Side-chain replacements in a minibinder against a Malaciobacter coiled-coil protein

The target was a coiled coil domain-containing protein from Malaciobacter.

Target sequence: MTKKELYEKKIEGRLQELKDEISILKTRVDNAKTEVKLEYVNQLENLKNLEQIAEKNLDEFKNKSDDTWEKFKENIEESWDKLSCEITQLKKKFKENE

Starting binder sequence: NSDEDIVMFFQFFLLDLLLDYREMKRREAAEAGGGEDALERALADILRGAQVMNNANKAVIANPGSAPQARRDLLEYFQ

The predicted pose of the binder on its target:
Amino acid sequence: MTKKELYEKKIEGRLQELKDEISILKTRVDNAKTEVKLEYVNQLENLKNLEQIAEKNLDEFKNKSDDTWEKFKENIEESWDKLSCEITQLKKKFKENE
Amino acid sequence: NSDEDIVMFFQFFLLDLLLDYREMKRREAAEAGGGEDALERALADILRGAQVMNNANKAVIANPGSAPQARRDLLEYFQ
């Protein structure tokens, strides 16, 4: 199994966890009192939106080539980690000089 | 297209962040005794967190270059 396929399986598992959570919350919303039900329905839409986004993303991700995606993923992650480290060091220096 | 890939990675980050936050809130409720009030507070926190994440997603879609900063802001918010 390639590294891309391992990541696909991870995301599939995380997506299933979210789907299960939405199903549980929907049952609680269906059983709630009318005045509380509307608030929960609106807030549940935020979870459903994230689930739909993740599902569409997974479909698109499966269509990428293993080599191209793996190289791009490594470059993105390295850039984010490097920038985060630089910001953290600057915050520590300012705090120490106070 | 690199912008589309940046948005894709950010959205996978949101999925992971949401589920990790949910697990943290479930553990907090259990440590508080698992009462109905504690479970309801955890649920409210999870749902509010999802709203914050959806707002961040919309902002990153509109400006993919903001993704690194948005990621850092979310990590600080949900720490």

All structures and outcomes below were computed, and none was checked by experiment.

Round 1 applied F12→W + R22→H + R72→I to the starting binder, the initial template, and predicted binding was reduced. In the first helix, F12 had packed against target Y7, I11, N57 and F61, whereas the larger tryptophan kept only I11. H22 hydrogen-bonded to target E21 but gave up the arginine's salt bridges to E17 and E21. Position 72 made no lasting contact either way. Poorer aromatic fit may have contributed, although the replacements were not tested separately.

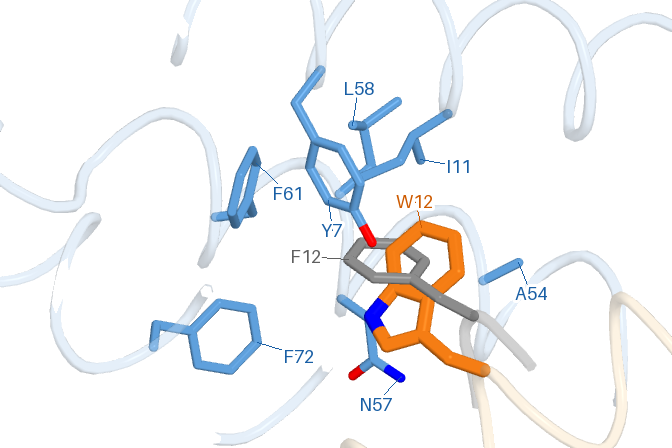
F12→W near target Y7, I11, N57 and F61, with the old side chain in gray, the new one in orange and target residues in blue. Each close-up shows one of several predicted models, with close polar atoms joined by dashes; the text goes by what most predictions agree on, which may be fewer bonds.

In round 2, L47→H + A67→E + E76→G had a negative predicted effect. L47, in the binder's second helix, had lain against target Y40, Q43 and L47. Histidine left Y40 and L47 for the more polar N42 and N46, hydrogen-bonding to the latter. That bond may have been a poor exchange for hydrophobic packing. The other two positions lay off the interface, though glycine could have weakened the third helix.

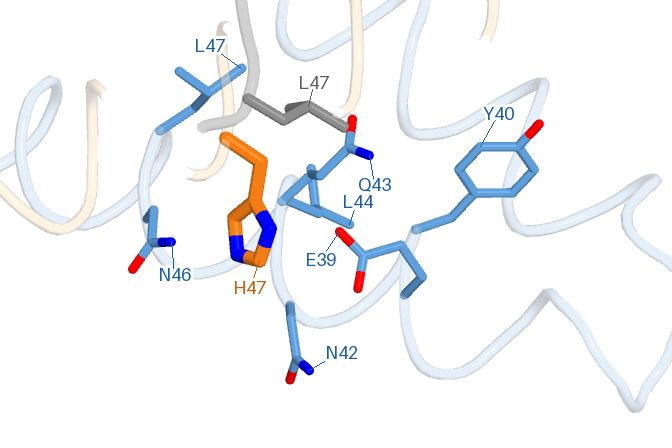
L47→H beside target Y40, N42, Q43, N46 and L47.

Round 3, D37→E, left predicted binding essentially unchanged. Neither acid at this second-helix position engaged the target steadily. A salt bridge appeared between binder E40 and target R28 without evident benefit, and the starting design remained the template.

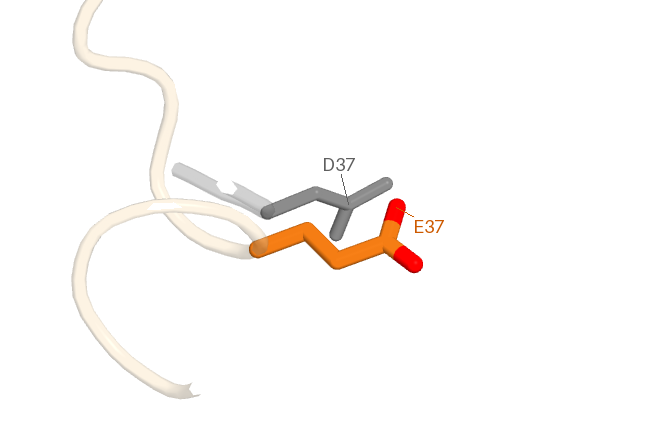
D37→E, with no target residue near enough to be shown.

Round 4 introduced L39→E + P68→E + L75→R, which improved predicted binding. None of the original side chains had held a steady contact. E39 now formed a salt bridge with target R28, while R75, in the third helix, paired with target E86 and packed against L90. E68 only grazed target K82. Complementary charges plausibly extended the interface, but no single replacement could be credited. This design became the template.

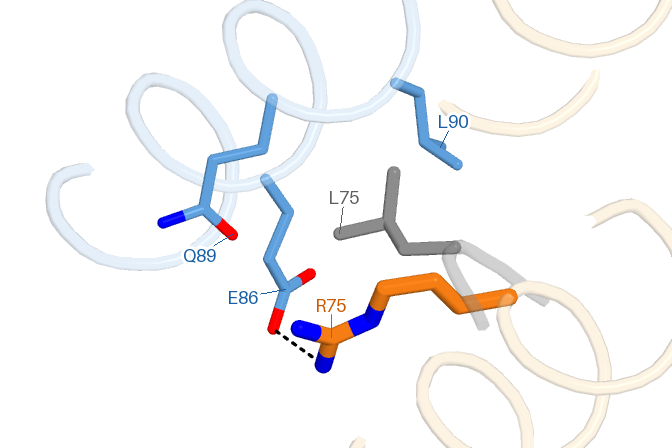
L75→R with target E86, Q89 and L90.

With R22→I in round 5, the predicted effect was strongly positive. Isoleucine gave up the salt bridge to target E21 but still packed against that residue. Elsewhere, binder L15, L43 and I46 gained contacts with target A54, R28 and L25, respectively, while some other packing was lost. A compact nonpolar side chain may have let the helices settle together better than the long, charged arginine had. The replacement was carried forward.

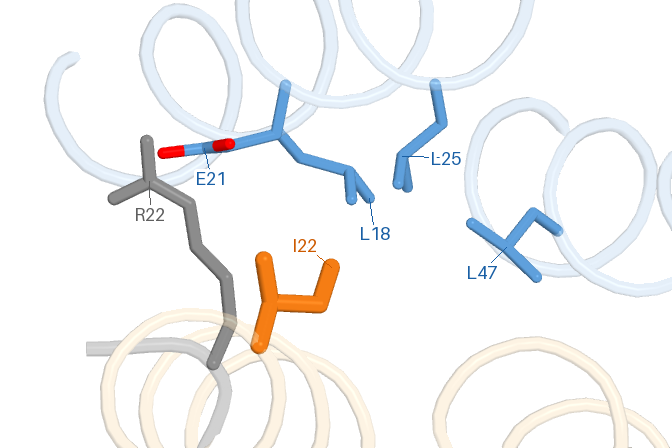
R22→I near target L18, E21, L25 and L47.

Predicted binding was reduced in round 6 by M8→H + L43→W + Q79→D. The flexible M8 had stretched across target N57, E60, F61 and K64; histidine added a hydrogen bond to N57 but lost F61 and K64. W43 exchanged target V29 and Y40 for L25, and the nearby salt bridge from binder E39 to target R28 disappeared. D79 lost a marginal contact with target K93. The rings may have fitted less well than the aliphatic chains they replaced.

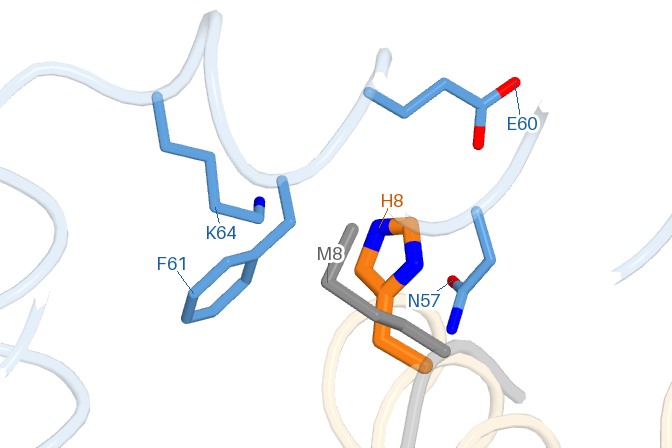
M8→H alongside target N57, E60, F61 and K64.

Round 7 tested R71→K, and the predicted effect was neutral. In the third helix, R71 had paired with target E86 while lying near the like-charged K82. Lysine engaged neither, so the lost attraction and the relieved repulsion may have cancelled. The template was kept.

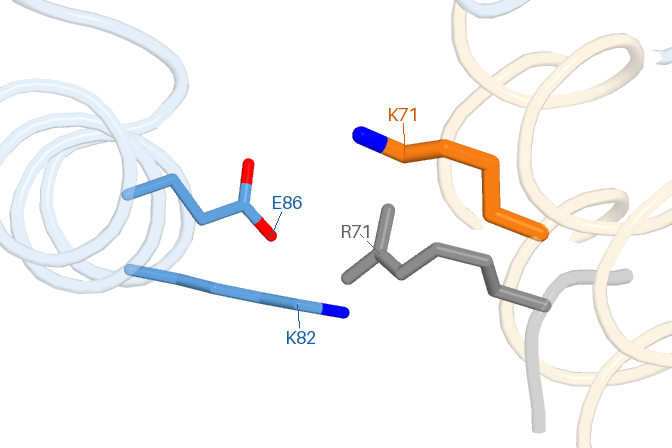
R71→K near target K82 and E86.

For L19→G in round 8, the predicted effect was negative. The first-helix leucine had covered target R14, E17 and L18, whereas glycine scarcely reached R14. Removing the side chain sacrificed packing, and glycine's flexibility may also have destabilized the helix.

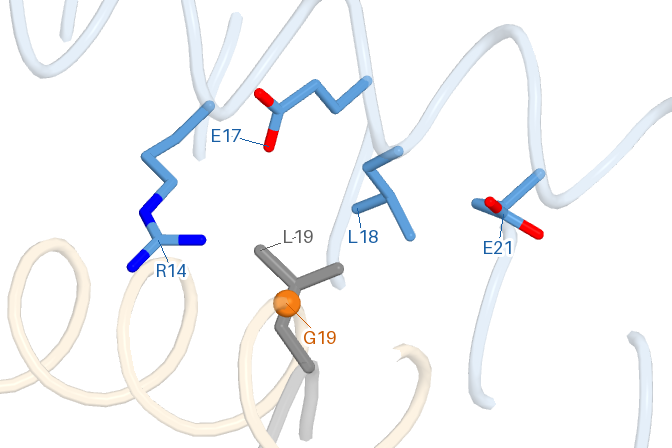
L19→G opposite target R14, E17 and L18.

Round 9 combined F12→Q + A50→N + Q51→R and sharply reduced predicted binding. F12 had sat among target Y7, I11, N57, L58 and F61, but glutamine only brushed Y7 and I11. N50 hydrogen-bonded to the backbone of target N46 and kept the alanine's contact with L47. R51 lost the glutamine's packing on N46. Vacating the largely hydrophobic site at position 12 was a plausible, though not isolated, cause.

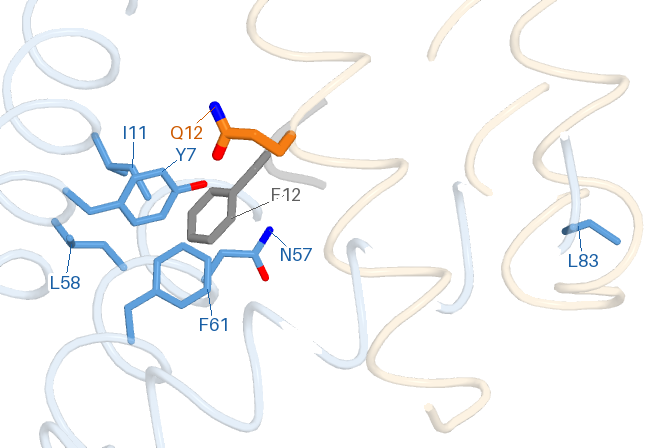
F12→Q among target Y7, I11, N57, L58 and F61.

In round 10, N1→L + I22→H + A50→L had a strongly negative predicted effect. The terminal leucine packed on target K71 and F72, where asparagine had hardly made contact, and H22 added a hydrogen bond to target E21. L50 kept target L47 but lost N46. The binder shifted as a whole, and its M8 lost the backbone hydrogen bond to target N57. Extra bulk at position 50 or renewed polarity at 22 could have disturbed the fit.

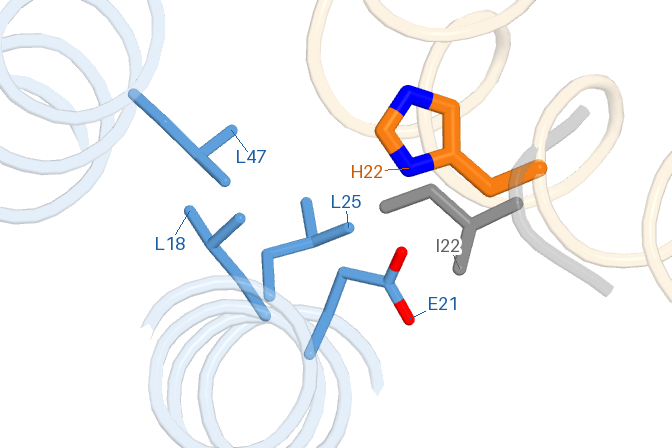
I22→H near target L18, E21 and L25.

Round 11, F9→W + L47→V + Q51→N, reduced predicted binding. W9 kept target I76 and W80 but traded W69 and L83 for Y7 and F72. The shorter V47 no longer reached target L44, and N51 retained little of the packing on target N46. Shortening both second-helix side chains may have loosened the interface, although the tryptophan could also have been responsible.

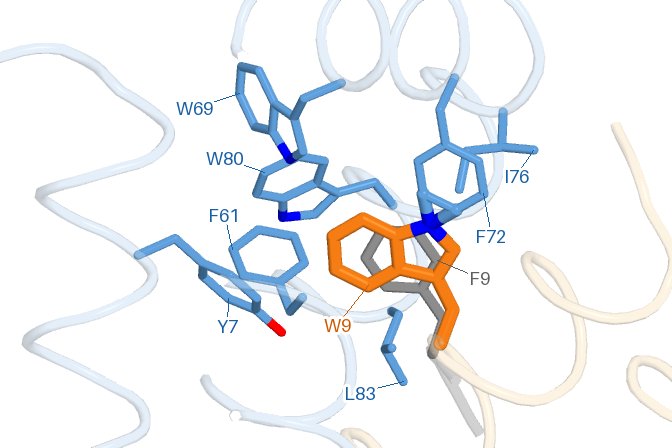
F9→W among target Y7, W69, F72, I76, W80 and L83.

The single replacement I46→F in round 12 greatly reduced predicted binding. Phenylalanine kept this second-helix position's contact with target L25 and added L47. However, binder M8 lost its backbone hydrogen bond to target N57, binder L15 left target A54, and binder L18 left target L50. The ring was probably too bulky, gaining local contact at the expense of packing along the first helix.

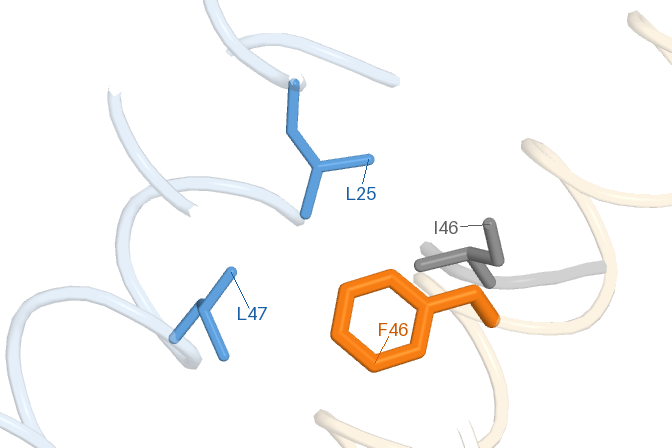
I46→F beside target L25 and L47.

Predicted binding was about the same after round 13, D5→R + Y21→F + E31→Y. R5 lost the aspartate's salt bridge to target K64 but stayed against F72. F21 dropped a faint contact with target F94, and Y31 gained one with target E98. The K64 pairing therefore seemed dispensable in this combination, which was not carried forward.

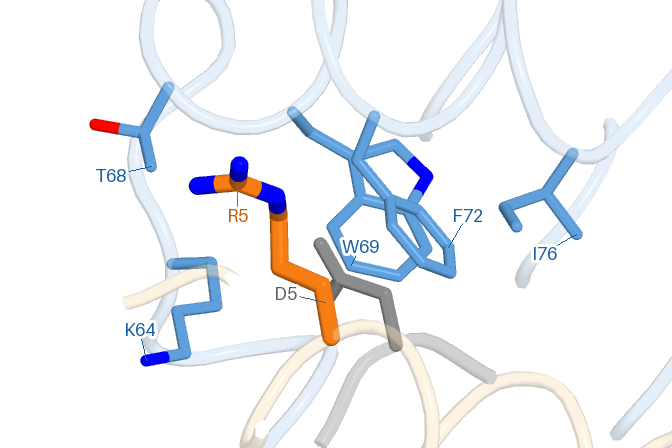
D5→R near target K64 and F72.

Round 14 brought L17→E + L19→Y + E31→Q, with a large negative predicted effect. E17 lost the leucine's slight contact with target L90. Y19 kept target R14 and hydrogen-bonded to target E17, but no longer packed on L18. Position 31 made no steady contact before or after. The binder moved, and its F9 and F13 both left target L83. The bulky tyrosine or the new charge at position 17 may have unseated the first helix.

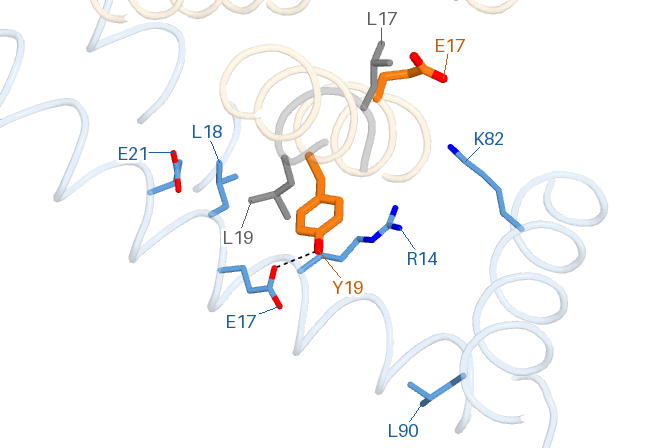
L19→Y + L17→E with target R14, E17, L18 and L90.

In round 15, L19→A + E39→G + N57→D produced no appreciable change in predicted binding. A19 only skimmed target R14 and E17, G39 lost the salt bridge to target R28, and position 57 remained at the fringe of target I53. The contacts did not explain why these losses were tolerated. Alanine favors helices more than glycine does, which might account for the contrast with round 8. The template stayed in place.

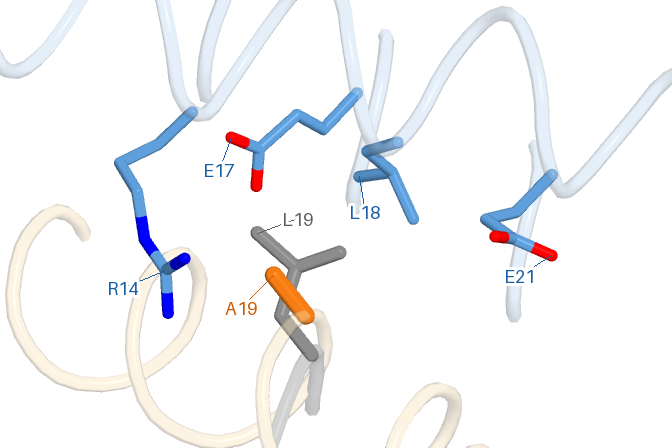
L19→A opposite target R14, E17 and L18.

The predicted effect of D20→S in round 16 was negligible. Serine gave up a salt bridge to target R14 and packing on F94, contacting I87 instead. Binder D16, a helical turn away, also paired with R14 and may have made D20 redundant. The replacement was not retained.

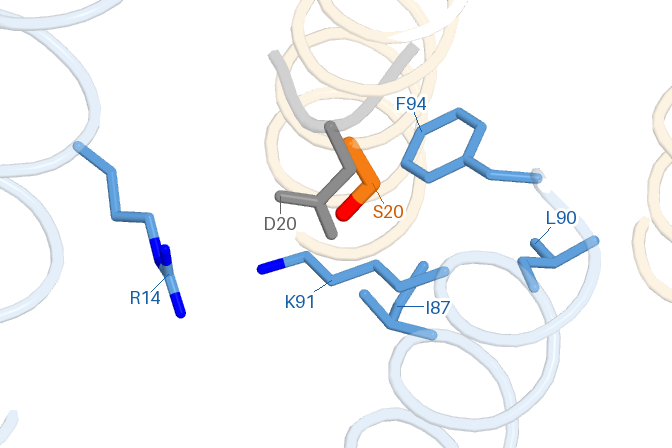
D20→S near target R14, I87 and F94.

Round 17, I6→T + L19→V + R71→M, improved predicted binding. Position 6 had no steady target contact in either form. The smaller V19 preserved the leucine's packing on target R14, E17 and L18, while binder L15 gained contact with target L15, and binder L18 with target L47. M71 shed both the salt bridge to target E86 and the repulsion from K82, as lysine had done without benefit. Closer first-helix packing was thus a possible explanation, though the contributions were not separated. This design became the template.

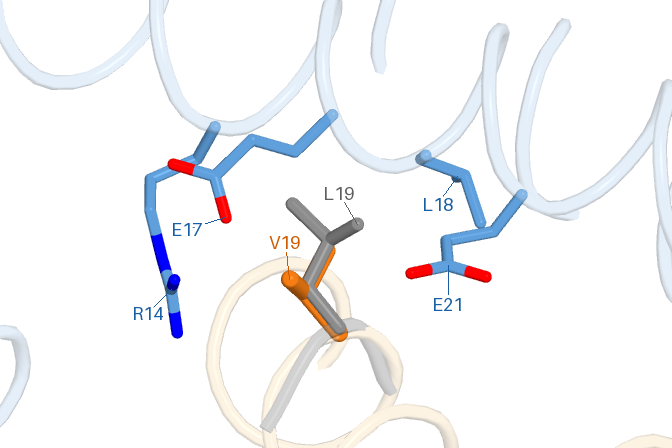
L19→V against target R14, E17 and L18.

In round 18, Q79→R left predicted binding effectively unchanged. The binder's terminal glutamine had only just reached target F94, and arginine found no steady partner, so the template was retained.

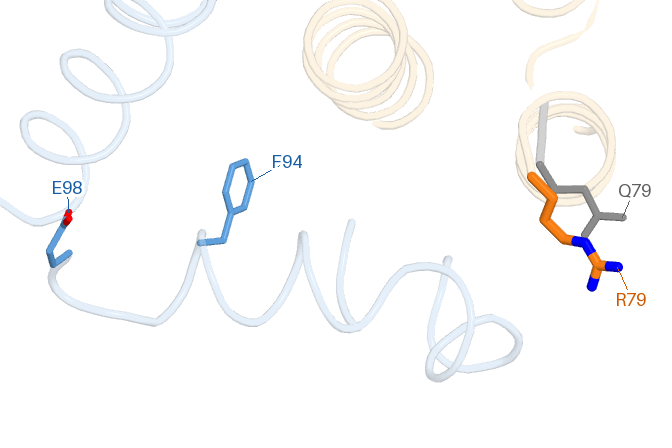
Q79→R near target F94 and E98.

The best design was that of round 17, carrying I6→T + L19→V + R22→I + L39→E + P68→E + R71→M + L75→R. Its interface was modelled with confidence, and its predicted binding was much improved over the start.

Final binder sequence: NSDEDTVMFFQFFLLDLLVDYIEMKRREAAEAGGGEDAEERALADILRGAQVMNNANKAVIANPGSAEQAMRDLREYFQ

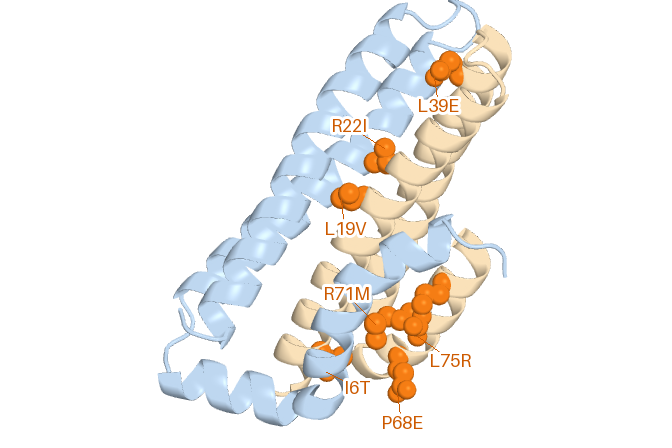
The final complex, with the target in pale blue, the binder in pale orange and side chains that differ from the start as orange spheres.

Overall, the predictions favored closely fitted nonpolar side chains along the target's helices. In the binder's first helix, these were a flexible M8 across target N57 to K64, F9 against I76, W80 and L83, and F12 among I11, L58 and F61, followed by L15 and L18 against the target's leucines. Compact side chains suited positions 19 and 22, with isoleucine at 22 giving the clearest gain from a single replacement. In the second helix, the preferred set was aliphatic L43, I46 and L47 and a small A50, facing target L25, V29, Y40, L44 and L47.

Polar contacts accompanied this core, including binder D16 with target R14 and binder N54 with target N46 and N49, neither of which was varied. Binder E39 and R75 complemented target R28 and E86, but variants lacking the salt bridge at position 5, 20, 39 or 71 showed little predicted cost. The predictions argued most directly against phenylalanine at 46, glycine at 19 and arginine at 22. With less certainty, because the replacements came in groups, they also disfavored larger rings at 9, 12, 19 and 43, polar residues at 8, 12, 22 and 47, and bulk at 50. New hydrogen bonds did not rescue designs whose packing had been disturbed.